Side-chain edits in a minibinder against a polyketide cyclase/dehydrase

The binder covers a surface of helix and neighbouring loops on its target, a polyketide cyclase/dehydrase from Pseudomonadota. It has 65 residues and forms two helices. All structures and outcomes here are computed predictions, not measurements from an assay.

Target sequence: MEDVNVSVVRELNAPVDAVWDVVSDFGNVSWAMPGAKVDVIGEGPGMIRRLHMPDGGSVEEVLETRDATARSFSYTIPGDMPMPVSNFRAWVQLEPVGGNGTRVSWNASAKALPGSSGAEGQAIFEGLYGQLIDSLEAHLATV

Starting binder: MSEKEEKRRRRIREAFKRFLEIYKESKEEYFEAIENGEDVEEASYNVYQAWFEAAWAFRRAILRD

Folding the sequences together gives this model.
């Protein structure tokens, strides 16, 4: 199976602590998916956010690590997911840029399912993470 | 490469092209909604919905015999 590696990097005009407060609250995805039904099980590393999809399916994401000092967190998707991959792991890193900016890196690794390519998987995640960061930027502009 | 494997590869390639088309169209609609002053959060949710539906369809094309 081919490797999928994705890294989407954007610079936002928002302070790093403001960005961190939004993305690190793992159980709250309203900034990206308003009105989505989310079940939250647990607290801190090992907690699960179960995202209910409009089509009736669900995706369970498990918080792996969260480090407020490093301003990073990671998560896995051990079950079924819309992406044609297995062995999924994502991690998010924030870096302050000047006095009022943040560099957001949204990254993932996985294995492409047989018959699909690593490049196809990469394009799918690039699209998802691009929109995710667009939503983050728009949300931060309203605060 | 067998005739069956070639048909499968073509099906997967076509499903991926459809994913790219659906996503591109949804992003155009998103930016149009923003330009028209529509609700940003609702416009964002519509992109996710289109992306998820297209991604599930692509995954099904890979897994189909």
């Amino acid at each position: 199976m081919e490797d999928v590696n994705v890294s989407v990097v954007r610079e936002l005009n928002a302070p790093v602590d403001a960005v961190w407060d939004v993305v690190s609250d793992f159980g709250n995805v309203s900034w990206a998916m308003p009105g989505a039904k989310v079940d939250v099980i647990g607290e801190g590393p090992g907690m699960i956010r179960r995202l209910h999809m409009p089509d009736g399916g669900s995706v369970e994401e498990v918080l792996e690590t969260r480090d407020a000092t490093a301003r990073s967190f990671s998560y896995t998707i051990p079950g079924d997911m819309p992406m044609p991959v297995s062995n999924f792991r994502a991690w998010v890193q924030l870096e302050p840029v000047g006095g009022n900016g943040t560099r957001v890196s949204w990254n993932a690794s996985a294995k492409a399912l047989p018959g699909s390519s690593g490049a196809e998987g990469q394009a799918i995640f690039e699209g998802l993470y691009g929109q995710l960061i667009d939503s983050l930027e728009a949300h931060l502009a309203t605060v | 490469m067998s005739e069956k494997e070639e048909k499968r590869r073509r099906r997967i390639r076509e499903a991926f092209k459809r994913f790219l088309e659906i996503y591109k169209e949804s992003k155009e609609e998103y930016f149009e909604a923003i330009e028209n002053g529509e609700d940003v959060e609702e416009a964002s949710y519509n992109v996710y919905q289109a992306w998820f539906e297209a991604a599930w369809a692509f995954r099904r094309a890979i897994l189909r015999d």

Each design is compared with the parent sequence, the best so far, which changes only where stated. Edited residues belong to the binder, and the residues they contact belong to the target.

The first design is Y23F/F52I/I62V. In helix 1, Y23 hydrogen-bonds to the backbone of target G127. In helix 2, F52 contacts target M33, M53 and P82, and I62 contacts P84 and S116. Given these edits, the model expects greatly improved binding, and the design becomes the parent sequence. F23 stays against G127 without the bond, I52 retains only P82, and V62 keeps both partners. Smaller side chains may let the helices settle better, but no edit can be credited alone.

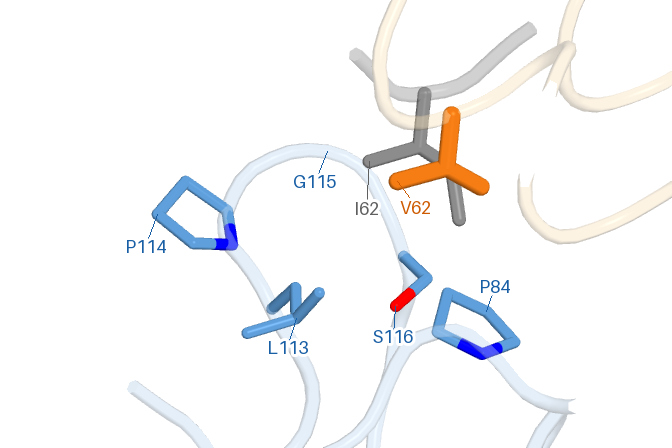
I62V beside target P84 and L113 to S116, with the old side chain gray, the new one orange and target residues blue. Dashes in these pictures mark polar contacts in a single prediction; the text goes by what most predictions agree on, which may be fewer bonds.

Y45E replaces a helix 2 tyrosine resting on target P34. Benchmarked against the parent sequence, the variant ranks higher for predicted binding and is carried forward. E45 lies along the target loop from M33 to G35 and hydrogen-bonds to the backbone of A32, G35 and A36. A carboxylate probably suits this loop because it can accept bonds from exposed backbone amides.

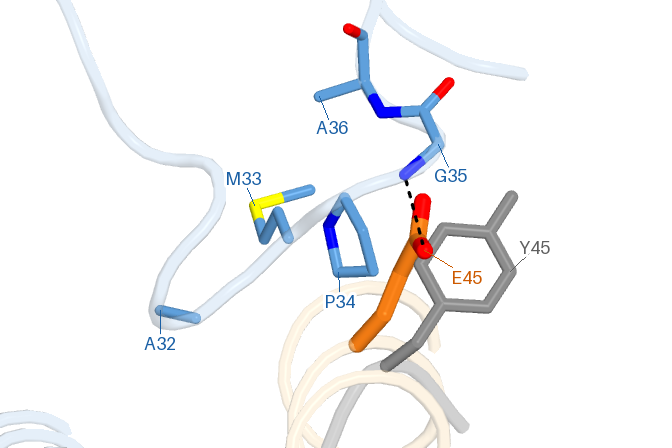
Y45E with target residues A32 to A36.

Y30F/Y48F removes two hydroxyls. Y30, in helix 1, touches target Q131. Y48, in helix 2, sits among A32, M33, L128, Q131, L132 and S135, hydrogen-bonding to the last three. The predicted effect is stronger binding, and this becomes the parent sequence. F30 adds contact with D134, while F48 keeps its neighbours without the bonds. Those bonds may not repay the cost of burying a hydroxyl, though the two edits are not separated.

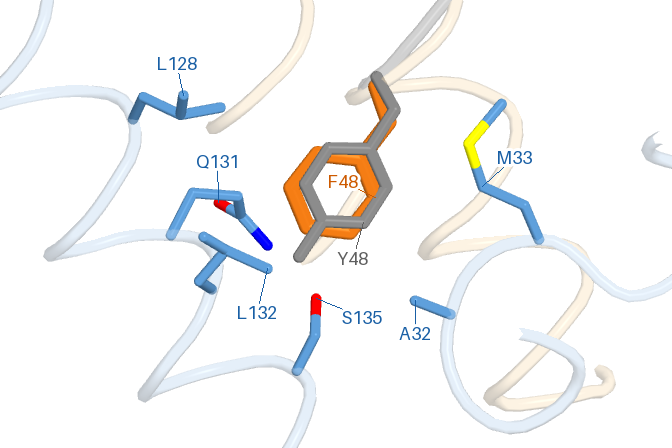
Y48F among target A32, M33, L128, Q131, L132 and S135.

R8L/R59E changes two arginines. R8, in helix 1, bonds to the backbone of target P114. R59, in helix 2, forms a salt bridge with target D80 and bonds to the M81 and M83 backbone. With these edits, binding is expected to decrease sharply. The model cannot place the binder reliably, but a glutamate facing D80 would plausibly turn attraction into repulsion.

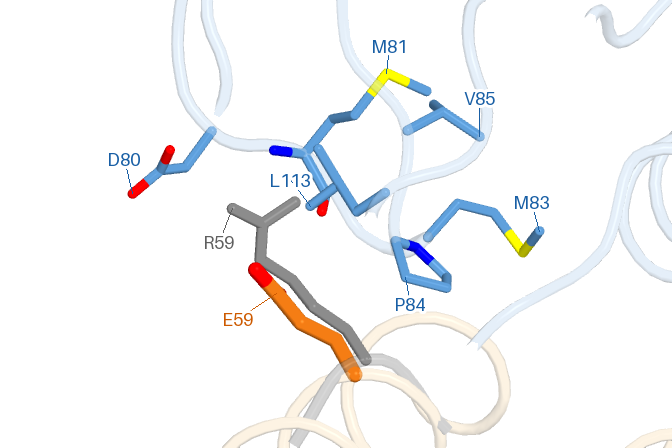
R59E overlaid on the parent pose, near target D80, M81, M83 and P84.

R8M/F31Y alters the arginine bonded to target P114 and a helix 1 ring touching D134. The model expects essentially unaltered binding, and the parent sequence stays. M8 makes no lasting contact, while Y31 hydrogen-bonds to D134. Either the changes offset each other or R8 matters little, which would implicate R59E in the previous design.

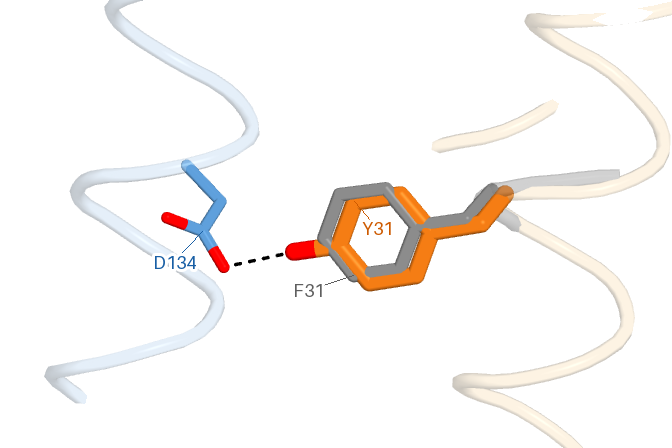
F31Y beside target D134.

E41V replaces a helix 2 glutamate that contacts target W31 and P34 and hydrogen-bonds to H139. Against the parent sequence, the variant ranks lower for predicted binding. V41 keeps only P34, probably being too short to reach W31 and having no polar group to offer the histidine.

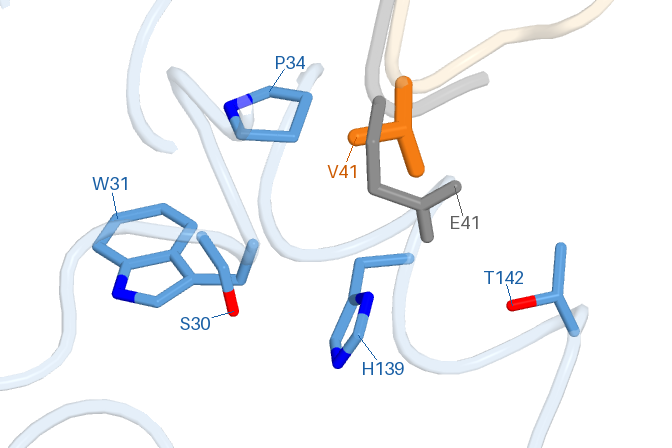
E41V near target W31, P34 and H139.

V62Y enlarges a residue lying against target P84, G115 and S116. The predicted effect is weaker binding. Y62 additionally reaches L113 and P114 and bonds to the P114 backbone, but binder R8 and I12 lose their hold on that loop. The ring seems to gain its contacts by displacing its neighbours.

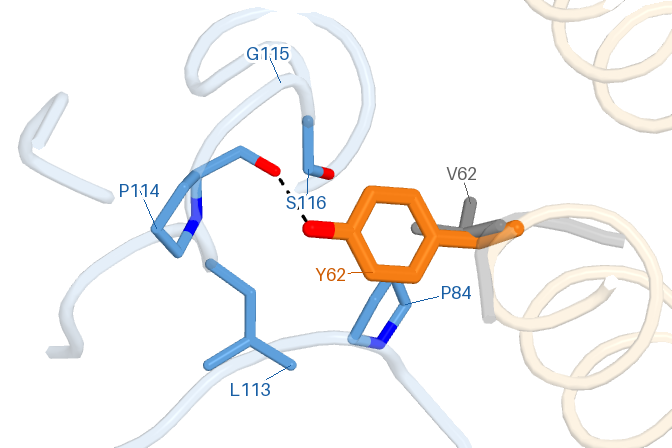
V62Y with target P84 and L113 to S116.

F19Y adds a hydroxyl to a helix 1 ring touching target I124. Binding is expected to stay about level with the parent sequence, which is retained. Y19 keeps the I124 contact, and the hydroxyl finds no target partner, so the ring appears to do the work.

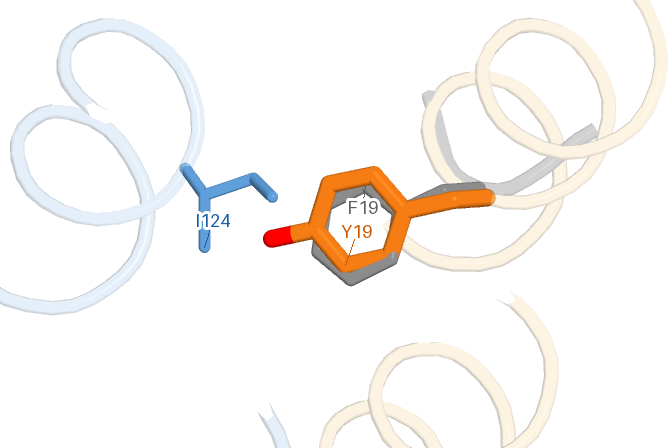
F19Y beside target I124.

F30L/F58M removes two rings. F30 touches target Q131 and D134, while F58, in helix 2, rests on M83, P84, E120 and I124. Given these edits, the model expects greatly diminished binding. L30 only grazes Q131, M58 loses E120, and the binder shifts, taking its V40 away from target A138 and T142. The broad aromatic faces may hold the helices in position.

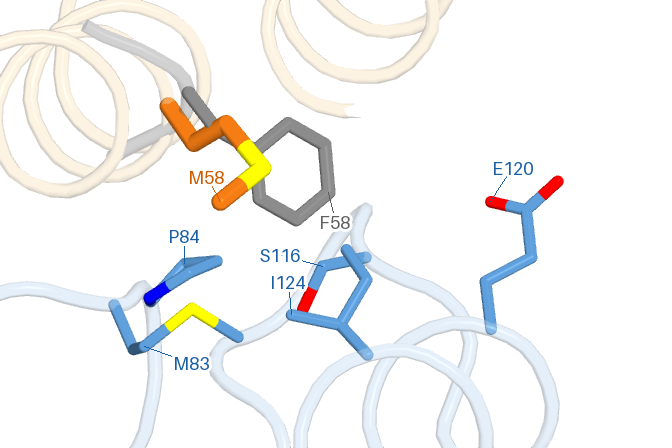
F58M among target M83, P84, E120 and I124.

I12D/R59F changes the helix 1 contact with target G115 and the arginine paired with D80. The variant ranks far below the parent sequence for predicted binding. D12 only brushes G115 and E120, while F59 contacts M83, P84 and I124 without polar bonds. Losing the salt bridge and bringing an acid near E120 are both plausible costs.

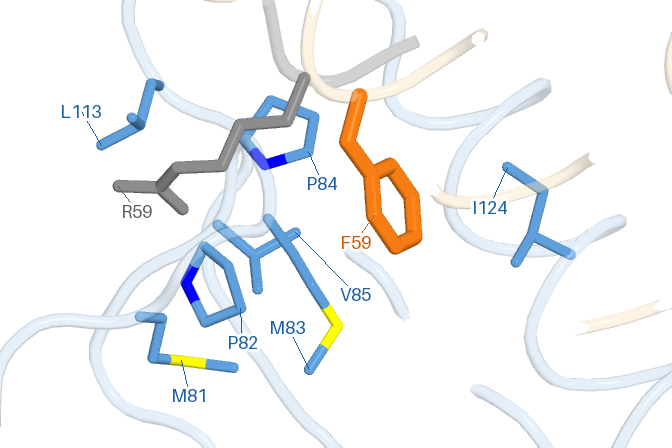
R59F near target M83, P84 and I124.

F48S/F58S/R59A shortens three helix 2 residues, which contact the target around L128, I124 and D80, respectively. The predicted effect is much weaker binding. No dependable arrangement of the complex emerges. Such small replacements would probably leave hydrophobic surface uncovered, besides removing the salt bridge.

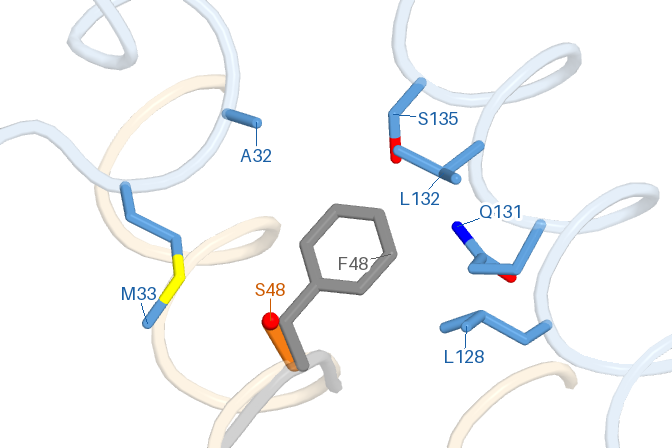
F48S overlaid on the parent pose, among target A32, M33, L128, Q131, L132 and S135.

W51I/W56E replaces both helix 2 tryptophans. W51 spans target P82, M83, I124, F125 and L128, and W56 covers M53 and D80 to P82. Binding is expected to decrease relative to the parent sequence. I51 reaches only L128 and Q131, while E56 keeps P82 but approaches target D55. Reduced hydrophobic cover and charge repulsion may both contribute.

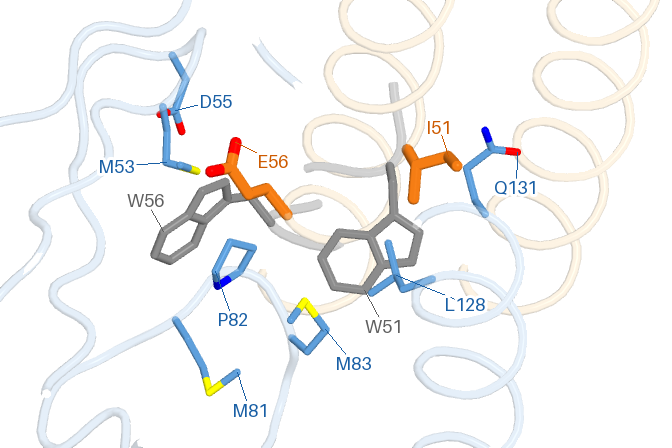
W56E and W51I with target M53, D55, P82, M83, L128 and Q131.

R8M/F16M/L63I alters the bond to target P114, a helix 1 ring on E120, A123 and I124, and a helix 2 leucine grazing L113. The model expects diminished binding. M8 again lacks a stable partner, M16 loses A123, and I63 still grazes L113. Since R8M is tolerated alongside F31Y, the lost ring is the likeliest cause, though it is not isolated.

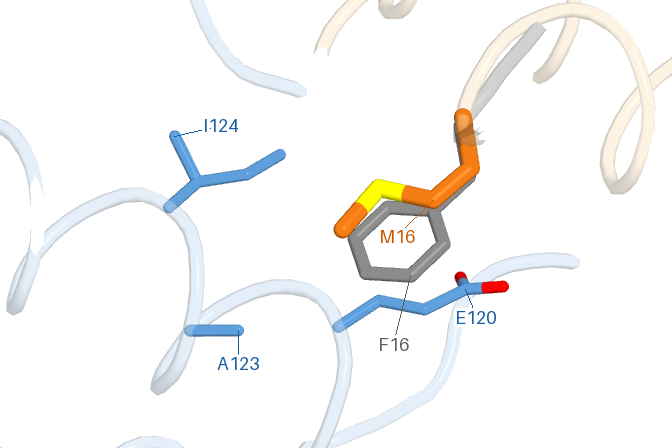
F16M beside target E120, A123 and I124.

K27D/S44Q/F58H spans both helices. K27, in helix 1, hardly reaches target Q131. In helix 2, S44 touches A32 and bonds to S135, and F58 bridges P84 and I124. The variant ranks far lower for predicted binding. D27 sits near the like-charged D134, Q44 turns toward W31 and P34, and H58 keeps only P84. Repulsion, crowding and a more polar ring could each be responsible.

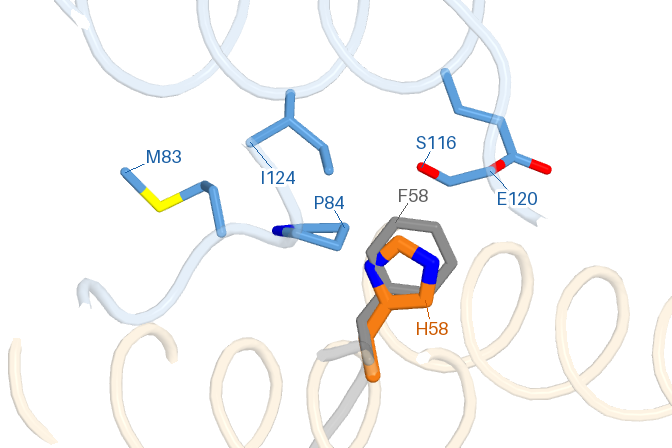
F58H near target M83, P84, E120 and I124.

F16P replaces the ring on target E120, A123 and I124 with proline. The predicted effect is weaker binding. P16 touches only E120, and binder R8 and I12 leave the target loop at P114 and G115. Proline can distort a helix, but the similar result with M16 suggests that losing the ring also matters.

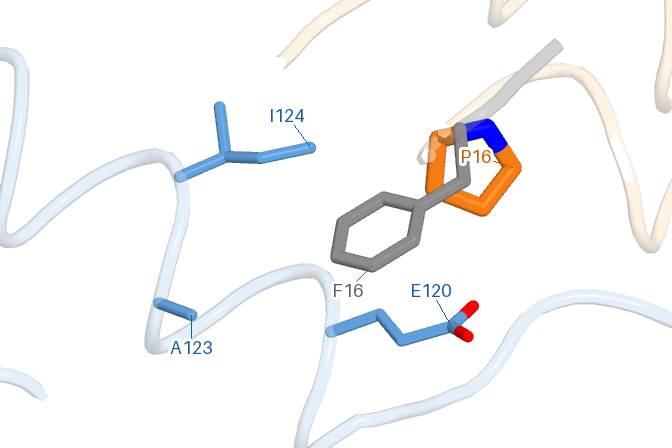
F16P beside target E120, A123 and I124.

F19R/E45Y/W51V changes the ring on target I124, the glutamate bonded to G35 and A36, and the tryptophan spanning P82 and L128. Binding is expected to fall far below that of the parent sequence. R19 has no consistent contact, Y45 touches P54 instead of the loop backbone, and V51 keeps only L128. Undoing the favourable Y45E edit probably compounds the loss of hydrophobic contact.

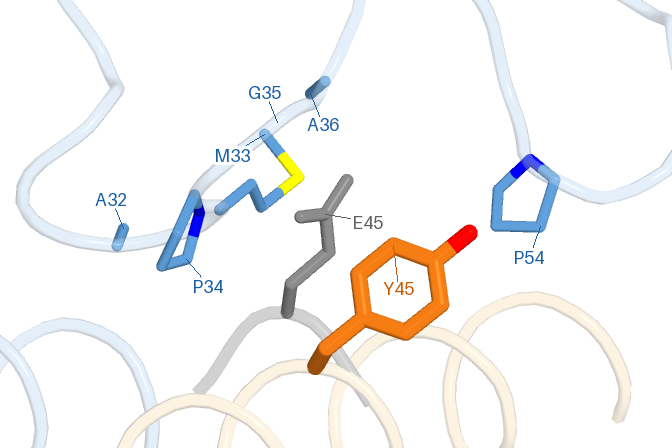
E45Y with target A32 to A36 and P54.

I12L/V62A alters two residues that meet target G115, with V62 also touching P84 and S116. Given these edits, the model expects greatly diminished binding. L12 only skims G115, A62 loses it, and binder R8 releases P114. This loop may need the shape of branched isoleucine and valine, although such modest contact changes do not fully explain so large a drop.

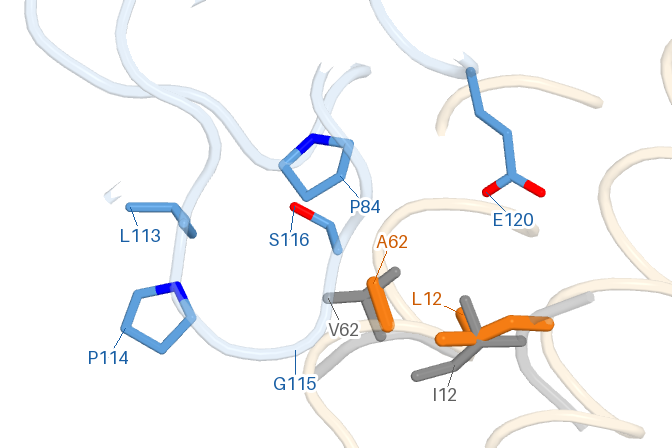
V62A and I12L near target P84, P114, G115 and S116.

F23I/K27L changes a ring lying on target G127 and Q131 and the lysine at the edge of Q131. The variant ranks far below the parent sequence for predicted binding. Its placement is too uncertain to assign contacts. Glycine leaves a flat patch on a helix, which a ring may cover better than isoleucine.

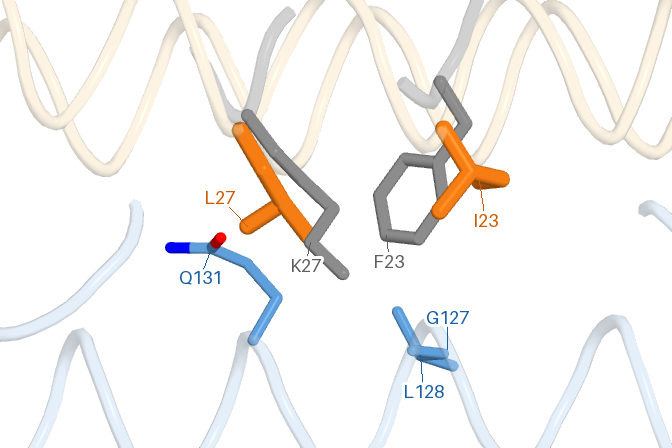
F23I and K27L overlaid on the parent pose, near target G127, L128 and Q131.

K27S/E45V/V62Y alters the lysine near target Q131, the glutamate bonded to G35 and A36, and the valine against P84. The predicted effect is much weaker binding. The model settles on no trustworthy pose. V62Y is unfavourable alone, and a valine side chain at 45 cannot hydrogen-bond, so the penalties may add up.

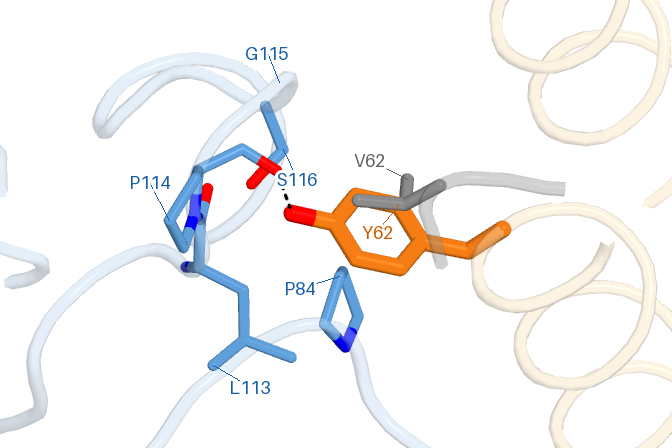
V62Y with target P84 and L113 to S116.

The best design overall is the third, carrying Y23F/Y30F/Y45E/Y48F/F52I/I62V. Its interface is modelled confidently, and its predicted binding is far better than that of the starting binder.

Final binder: MSEKEEKRRRRIREAFKRFLEIFKESKEEFFEAIENGEDVEEASENVFQAWIEAAWAFRRAVLRD

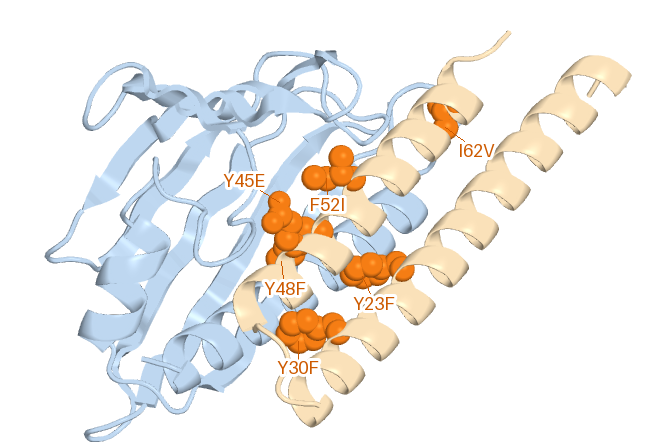
The final complex, with the target pale blue, the binder pale orange and side chains that differ from the start as orange spheres.

For this target, the predictions favour an aromatic core with specific polar contacts at its edges. Binder F48, W51, W56 and F58 cover the hydrophobic surface around target M33, P82, M83, I124 and L128, while F16, F23 and F30 line the target helix. Position 19 accepts phenylalanine or tyrosine. The favoured polar residues are E45 for the G35 and A36 backbone, E41 for target H139, and R59 for target D80. Near target G115, compact branched side chains such as binder I12 and V62 fare best.

The predictions disfavour shrinking the core rings, tyrosine at 62, proline at 16, and acids near target D55, D80, E120 or D134. Much of this rests on combined edits, so the best-supported individual choices are glutamate at 41 and 45, phenylalanine over proline at 16, and valine over tyrosine at 62.